Mutating a minibinder against a bacterial CN hydrolase domain

The target is a bacterial protein containing a CN hydrolase domain. Its binding site is formed mostly by loops, and the binder is a helical miniprotein of 65 residues.

Target sequence: MNINLFQYNPSWEDKRKNKDKILSLLKGKIPTSSLLLFPEMTLTGFSMNTEKLAEEREGKSFQFFSELAKKFSTSIIAGIIEKDENNFFNTLIHINSSGDLISYYRKVHPFSYSDEDKYYRGGDKPVVTEIDDWKIGLSICYDLRFPELFRFYAKERVDLIINIANWPALRIEHWRSLLKARAIENQCYIAGVNRIGNDPNAVYNGFSSVFNPMGKEIISIGDEEKIITVEIDKEKVKQVREEFPFLEDIKLV

Starting binder sequence: MIDPDADVALLQQMPPEEQRRYLRRLAIIAAEYAAENGGDLTEFARMNMFPSPESLRRVLEQADR

Here is the predicted structure of the unmutated complex.
């Protein structure tokens, strides 16, 4: 499977400008089919302005990504600010190459230090989705600090866990170390996509990365606006788990 | 209490050019926040996981090095 990591600098709370920027960045760099990954809260940045920016799950932001998925014949994973009745969620959406909503994941662990837990309700369940026989566990940013979510995905024998993020630059070594650790201990690929630039509250420096089931860093994007394609191999996951059946010894979860 | 220099140690793990870029960007957004909030950086520090405004100031002081 080919994974395209979309590491970019969104304009703060400006969905129109960010849609135009995404189209511009894709215009000379046609992604390889299979999967295009965008950062957390893709079209807005990490905003608490839910009343202005929230949309129904299949609203205008979804429609934009649905059209992109069809245009490039690729699955898409992106972040939205979701409204559902009187509640707001930090939501990851999975769209297939036909533009259909396949699944969604609501961030289980809102980041209390930014007041995310005051403006957003936490999700209540892990989500496994599928692309071309790949079982994929979903996570968002701060979820990375909570190994029990990833261990749930390991018990489900997922092949890949995705984390989409706005992870601050000062703690980038936690981002890199935790992604690597989650790959090693759960014997799966980990793909993390982060933004660059700054918003009114934080500085970001990217390091969107892929780790293999043995913890090898296949790629890491530095502090630059870039789209990178990485090929990953489901057979590698199978081989590692067969040679080292460590997941059979899970006891506490 | 949290060590106000713990975040200076994290900064110092970056290559020197990355440290300079980070500090310049942080200083700009902190100054903009302060201008809109009467010089008060308490919430800005909290949102960035700095334990206190003092911890933030110690990180920003590295730009003078």
């Amino acid at each position: 499977m080919n994974i395209n990591l979309f590491q970019y600098n969104p304009s703060w709370e400006d969905k129109r400008k960010n849609k135009d920027k995404i189209l511009s960045l894709l215009k000379g760099k046609i992604p390889t089919s299979s999967l295009l990954l965008f950062p957390e809260m893709t079209l807005t940045g990490f905003s608490m302005n839910t009343e202005k920016l929230a949309e129904e799950r299949e609203g205008k932001s979804f429609q934009f990504f649905s059209e992109l998925a069809k245009k490039f014949s690729t699955s898409i994973i992106a972040g939205i600010i979701e409204k559902d009745e009187n509640n707001f969620f930090n939501t990851l959406i999975h769209i297939n190459s036909s533009g259909d909503l396949i699944s969604y994941y609501r961030k289980v662990h809102p980041f209390s230090y930014s007041d995310e837990d005051k403006y957003y309700r936490g999700g209540d369940k892990p989500v496994v989705t599928e692309i071309d026989d790949w079982k994929i566990g979903l996570s968002i940013c701060y979820d990375l600090r909570f190994p029990e979510l990833f261990r749930f995905y390991a018990k489900e024998r997922v092949d890949l866990i995705i984390n989409i993020a706005n992870w601050p630059a000062l703690r980038i070594e936690h981002w890199r170390s935790l992604l690597k650790a989650r790959a090693i201990e759960n014997q799966c690929y980990i793909a993390g996509v982060n933004r660059i630039g700054n918003d009114p509250n934080a500085v970001y420096n990217g390091f969107s990365s892929v780790f293999n089931p043995m913890g090898k860093e296949i790629i890491s994007i530095g502090d630059e606006e870039k789209i990178i394609t990485v090929e990953i191999d489901k057979e590698k996951v199978k081989q590692v788990r067969e040679e080292f059946p460590f997941l059979e010894d899970i006891k506490l979860v | 209490m949290i060590d106000p220099d713990a975040d200076v140690a994290l900064l110092q793990q970056m290559p020197p050019e990355e440290q300079r870029r980070y500090l310049r960007r942080l200083a700009i957004i902190a100054a903009e926040y302060a201008a809109e909030n009467g010089g008060d950086l308490t919430e800005f520090a909290r949102m960035n996981m700095f334990p206190s405004p003092e911890s933030l100031r110690r990180v920003l002081e590295q730009a003078d090095r």

All structures and effects on binding described here are computed, not measured. Residues numbered up to 65 belong to the binder unless stated otherwise, and higher numbers belong to the target.

In the starting model, the binder's Asp7, Leu10, Met14, Tyr22 and Phe50 gather around target Leu170. The binder's second helix lies along the target loop from Asn198 to Tyr204, with Arg21 and Arg25 forming salt bridges to Asp223. Its third helix meets target Asn201 and the stretch from Tyr113 to Asp115.

1. The R25V mutant is predicted to bind about as well as the starting design. In the second helix, Arg25 rests on target Val203, hydrogen bonds to the Tyr204 backbone and pairs with Asp223. Valine gives up the polar contacts but keeps Val203 and reaches Asn198, which binder Ile29 stops touching. The new packing may offset the loss. The starting design is retained.

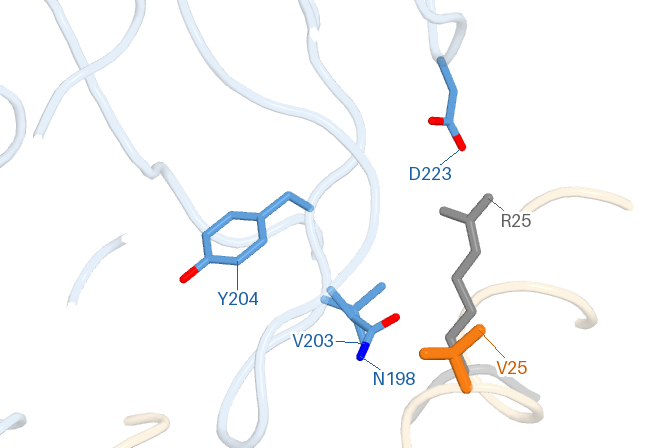
R25V beside target Asn198, Val203, Tyr204 and Asp223, with the old side chain gray, the new one orange and target residues blue. Each close-up shows one of several predicted models, with close polar atoms joined by dashes; the text follows the consensus of the predictions, so the two can differ.

2. As a result of M47N, predicted affinity increases. Met47, in the third helix, lies against target Ser114 and Asn201, whereas the shorter asparagine only grazes them and Tyr113. Binder Met49 trades Phe111 for Leu170, and Asp7 loses its contacts with Leu170 and Arg171. These contacts do not readily explain the gain, though a compact amide may suit the polar surroundings better than methionine. M47N is carried forward.

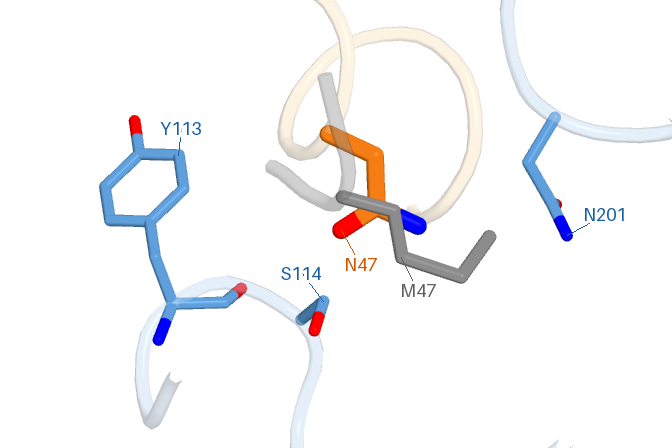
M47N beside target Tyr113, Ser114 and Asn201.

3. The combination of M14F, R25Q and Y33Q counts as a loss for predicted binding. In the loop after the first helix, residue 14 moves from target Leu170 to Ile172 and Phe207. Gln25 keeps Val203 but lacks the arginine's salt bridge to Asp223 and its hydrogen bonds to Gly197, Asn198 and Tyr204. Further along the second helix, Gln33 bonds to the backbone of Pro200, a residue that tyrosine only brushes. Binder Tyr22 also shifts from Leu170 and Val203 to Asn205 and Asp223. No single mutation can be blamed, and none is kept.

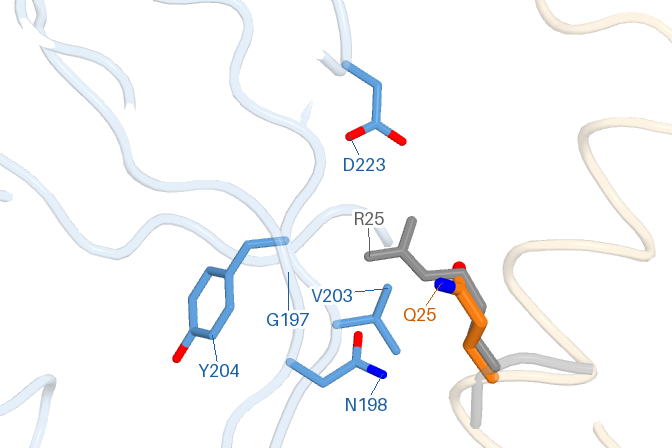
R25Q beside target Gly197, Asn198, Val203, Tyr204 and Asp223.

4. The verdict on N48D is greatly reduced predicted binding. Asn48, in the third helix, hydrogen bonds to the backbone of target Asn201, while the mutant cannot be placed reliably on the target. Aspartate has nearly the same shape but carries a negative charge and lacks the amide's hydrogen bond donor. The target backbone probably needs that donor, and Asn48 stays.

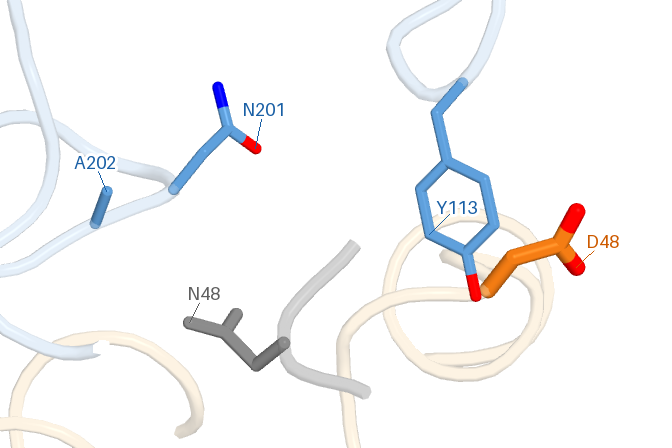
N48D, laid onto the earlier design's pose, beside target Tyr113, Asn201 and Ala202.

5. What Y22W, I29L and N47H produce together is much weaker predicted binding. In the second helix, Trp22 keeps the tyrosine's contacts with target Ala169 and Leu170 but loses Val203, while Leu29 adds Pro200 to Asn198 and Ala202. His47 presses on Ser114 and Asn201, much as methionine does in the starting design. Binder Asp7 regains its contacts, but Met14 leaves Leu170 and Arg46 loses its bonds to Tyr113 and Asp115. Added packing is thus no guarantee of improvement, although the three effects cannot be separated. The mutant is discarded.

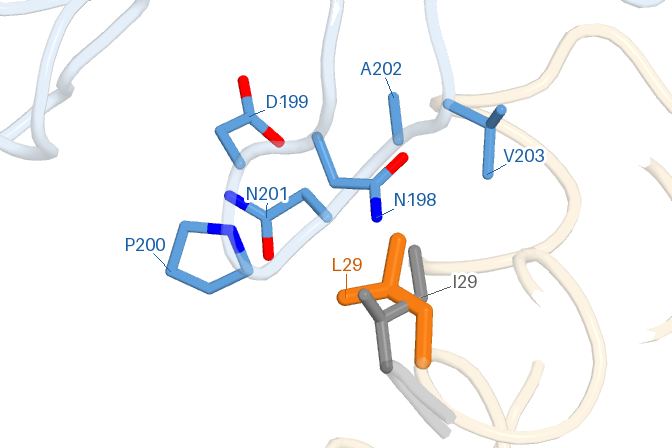
I29L beside the target loop from Asn198 to Val203.

6. For F50Y, the prediction is improved binding relative to the best design so far. In that design Phe50, in the loop after the third helix, has no lasting contact with the target. Tyr50 settles against Leu170 and makes a backbone hydrogen bond to Tyr113. Elsewhere, binder Asp7 recovers its salt bridge to Arg171, Ile29 reaches Val203 and Asn47 closes on Asn201, while Met14 and Tyr22 leave Leu170. Because the new bond involves backbone, the hydroxyl may help indirectly, by favoring a better seated loop. F50Y joins M47N.

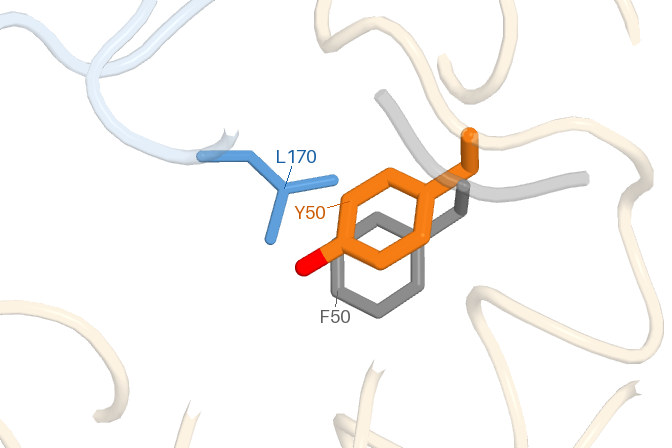
F50Y beside target Leu170, with the old binder laid onto the new pose.

7. Set against the best design so far, the I29E mutant is predicted to bind far more weakly. Ile29 nestles against target Asn198, Ala202 and Val203, and with glutamate no dependable complex emerges. A likely reason is the cost of stripping water from a carboxylate where these neighbors offer no positive charge in return. Isoleucine is retained.

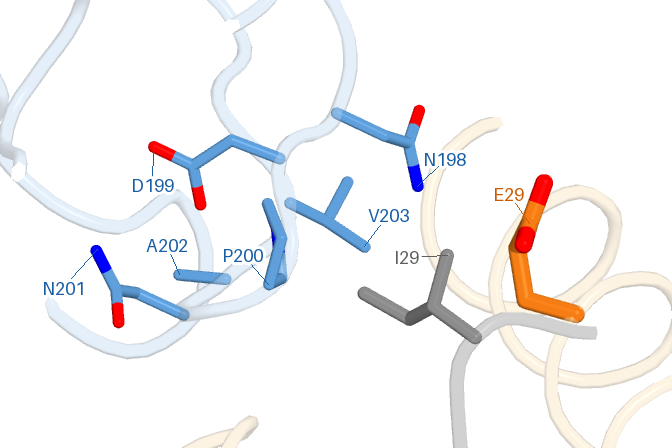
I29E beside the target loop from Asn198 to Val203.

8. As a result of N47S, computed affinity decreases. Serine touches target Asn201 just as asparagine does, so the contacts leave the difference unexplained. The smaller side chain may fill the space less well, which would mean that polarity alone is not enough. Asn47 stays.

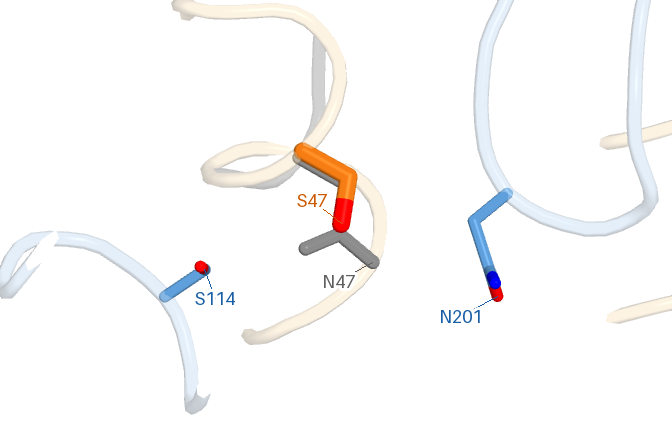
N47S beside target Ser114 and Asn201.

9. N47G counts as a heavy loss for predicted binding. It removes the side chain that meets target Asn201, and the binder's position becomes uncertain. Glycine also makes the backbone more flexible, so it may loosen the end of the third helix, next to binder Asn48. The mutation is dropped.

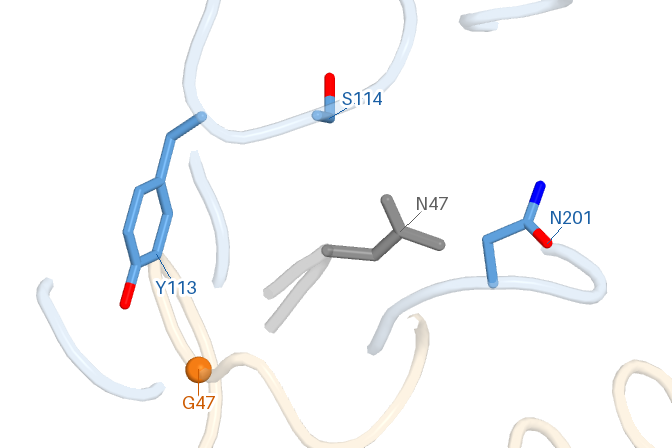
N47G, laid onto the earlier design's pose, beside target Tyr113, Ser114 and Asn201.

10. The verdict on N47L is reduced binding in the model. Leucine keeps the contact with target Asn201 and adds Ser114, as the original methionine does. It resembles asparagine in shape but cannot hydrogen bond through its side chain. Taken together, the substitutions here suggest a preference for a polar side chain of moderate size, and asparagine is kept.

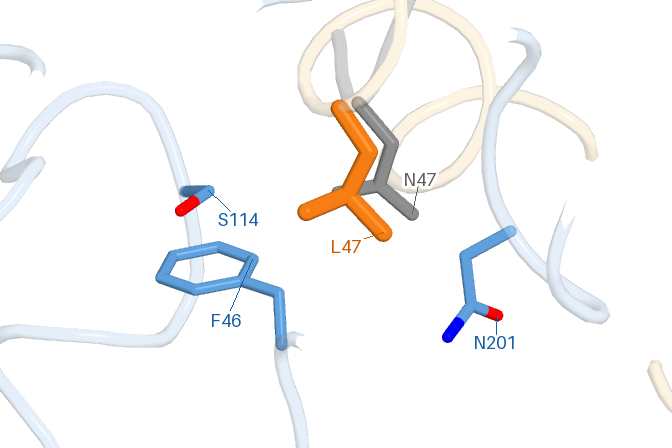
N47L beside the target's Phe46, Ser114 and Asn201.

11. What R25F produces is weaker predicted binding. Phenylalanine stays on target Val203 but forfeits the salt bridge to Asp223, while binder Glu43 gains a contact with Ser114. Valine loses the same bridge without penalty in an earlier background, so charge is unlikely to be the whole explanation. Valine also reaches Asn198, and the bulky ring may offer no such compensation. Arg25 remains.

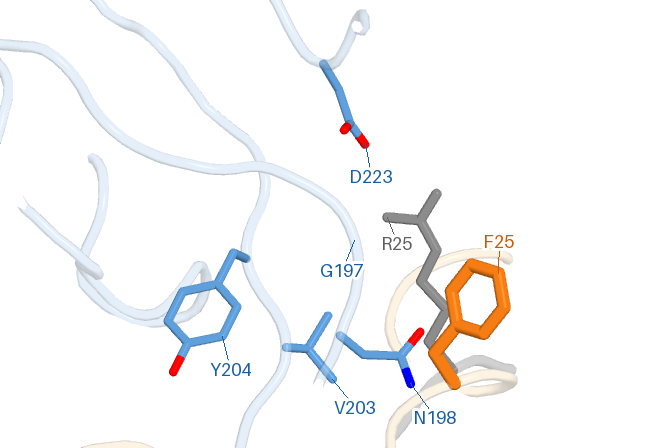
R25F beside target Gly197, Asn198, Val203, Tyr204 and Asp223.

12. For L10V, the prediction is improved binding over the best design so far. At this position in the first helix, both leucine and valine only skim target Leu170 and Arg171, so the contacts do not account for the gain. L10V is carried forward with M47N and F50Y.

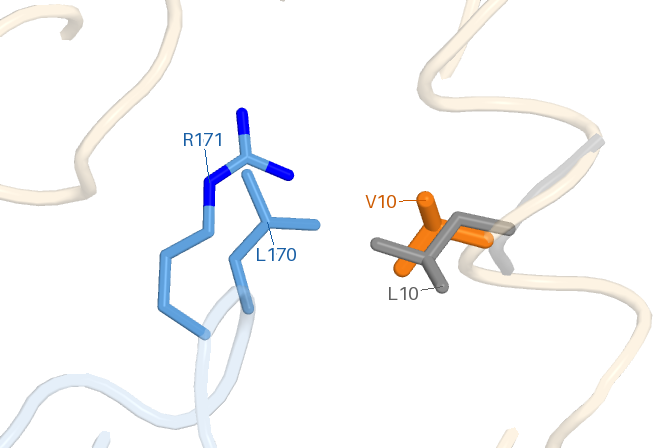
L10V beside target Leu170 and Arg171.

13. Compared with the best design so far, the mutant carrying Y22A, E43R and R46M is expected to bind far more weakly. Alanine removes the ring that covers target Ala169 and Val203, and methionine replaces a third-helix arginine lying against Tyr113. In the same helix, E43R might in principle relieve repulsion from target Asp115. The mutant has no trustworthy bound arrangement, however, and any such benefit cannot be separated from the other changes. All three are set aside.

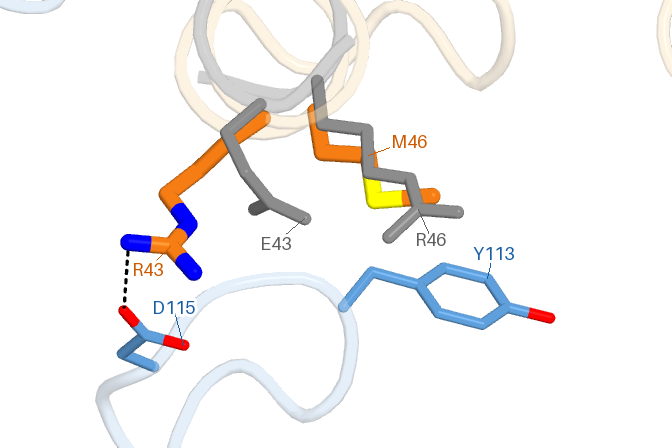
E43R and R46M beside target Tyr113 and Asp115.

14. Together, Y33W, F44Y and Y50R count as a large loss for predicted binding. Before mutation, Tyr33 lightly touches target Pro200 and Asn201, Phe44 in the third helix leans on Asn201, and Tyr50 links Tyr113 and Leu170. Afterward, the model finds no convincing placement. Crowding near Asn201 could contribute, as could a positive charge replacing the ring on Leu170, but neither is tested alone. The best design so far is unchanged.

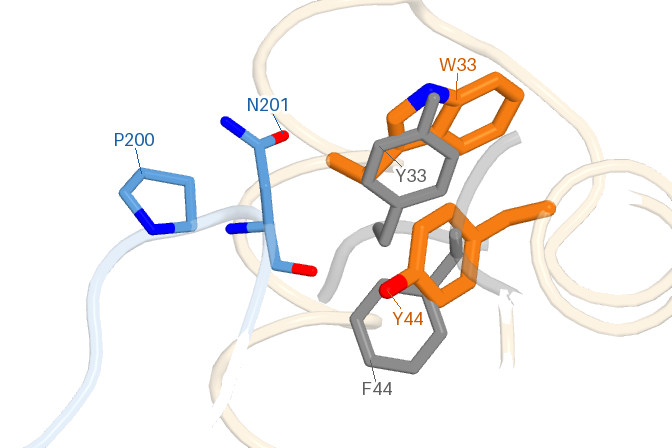
F44Y and Y33W, laid onto the earlier design's pose, beside target Pro200 and Asn201.

15. The verdict on D7F, R25L and I29V is sharply reduced predicted binding. The mutations remove the charges that pair with target Arg171 and Asp223 and shorten the side chain facing Asn198, Ala202 and Val203. The resulting complex is too uncertain to show new contacts. Disturbing several parts of the interface at once may be more than it can absorb, and none of these mutations is kept.

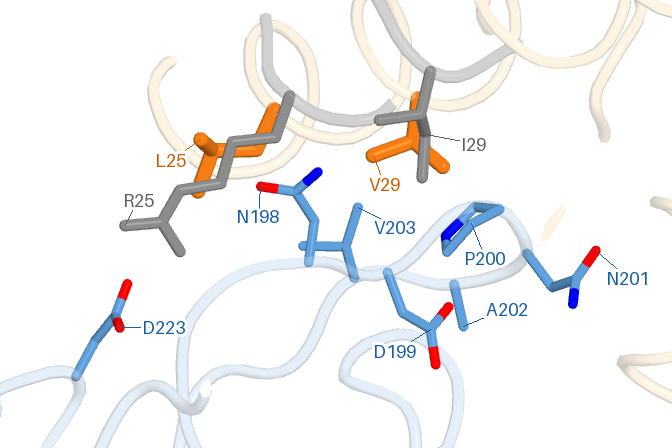
I29V and R25L beside target Asp223 and the loop from Asn198 to Val203.

16. What Q13A, M14W and P53V produce is tighter predicted binding. Met14 only grazes target Ala169, whereas the broad tryptophan ring lies against both Ala169 and Leu170. Positions 13, in the first helix, and 53, in the fourth, have no persistent target contact before or after. Better cover of the nonpolar patch is a plausible explanation, but M14W is not tested alone, and the others could act through the binder's own structure. All three are kept.

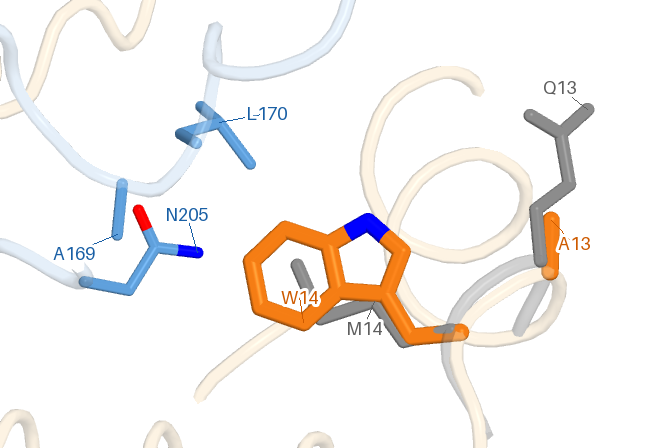
M14W and Q13A beside target Ala169, Leu170 and Asn205.

The best design overall carries L10V, Q13A, M14W, M47N, F50Y and P53V. It is predicted to bind far better than the starting design, and its interface is modelled with confidence.

Final binder sequence: MIDPDADVAVLQAWPPEEQRRYLRRLAIIAAEYAAENGGDLTEFARNNMYPSVESLRRVLEQADR

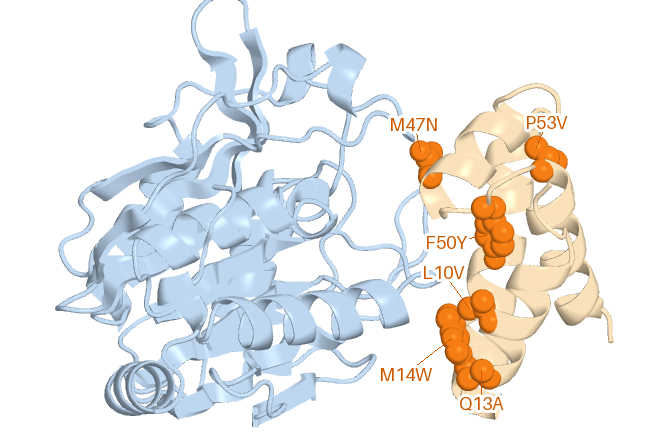
The whole final complex, with the target pale blue, the binder pale orange and the side chains that differ from the start as orange spheres.

The predictions favor a binder that covers the target's nonpolar loop residues with nonpolar and aromatic side chains. Binder Trp14, Tyr22 and Tyr50 surround target Ala169 and Leu170, with valine preferred to leucine nearby at position 10. Leu26 and Ile29 meet target Val203, and Met49 lies against Phe111, Pro168 and Arg171. Around target Asn201, where binder Phe44 also rests, neutral amides are favored: Asn48 to bond with the backbone, and Asn47 for what appears to be a balance of size and polarity. Salt bridges from Asp7 to target Arg171, and from Arg21 and Arg25 to target Asp223, complete the interface, although valine is tolerated at position 25 in the starting design.

The predictions disfavor a negative charge at binder position 29 or 48, phenylalanine at 25, and either very small or hydrophobic residues at 47. Mutations that fare poorly only in combination deserve caution, but their individual effects remain unknown.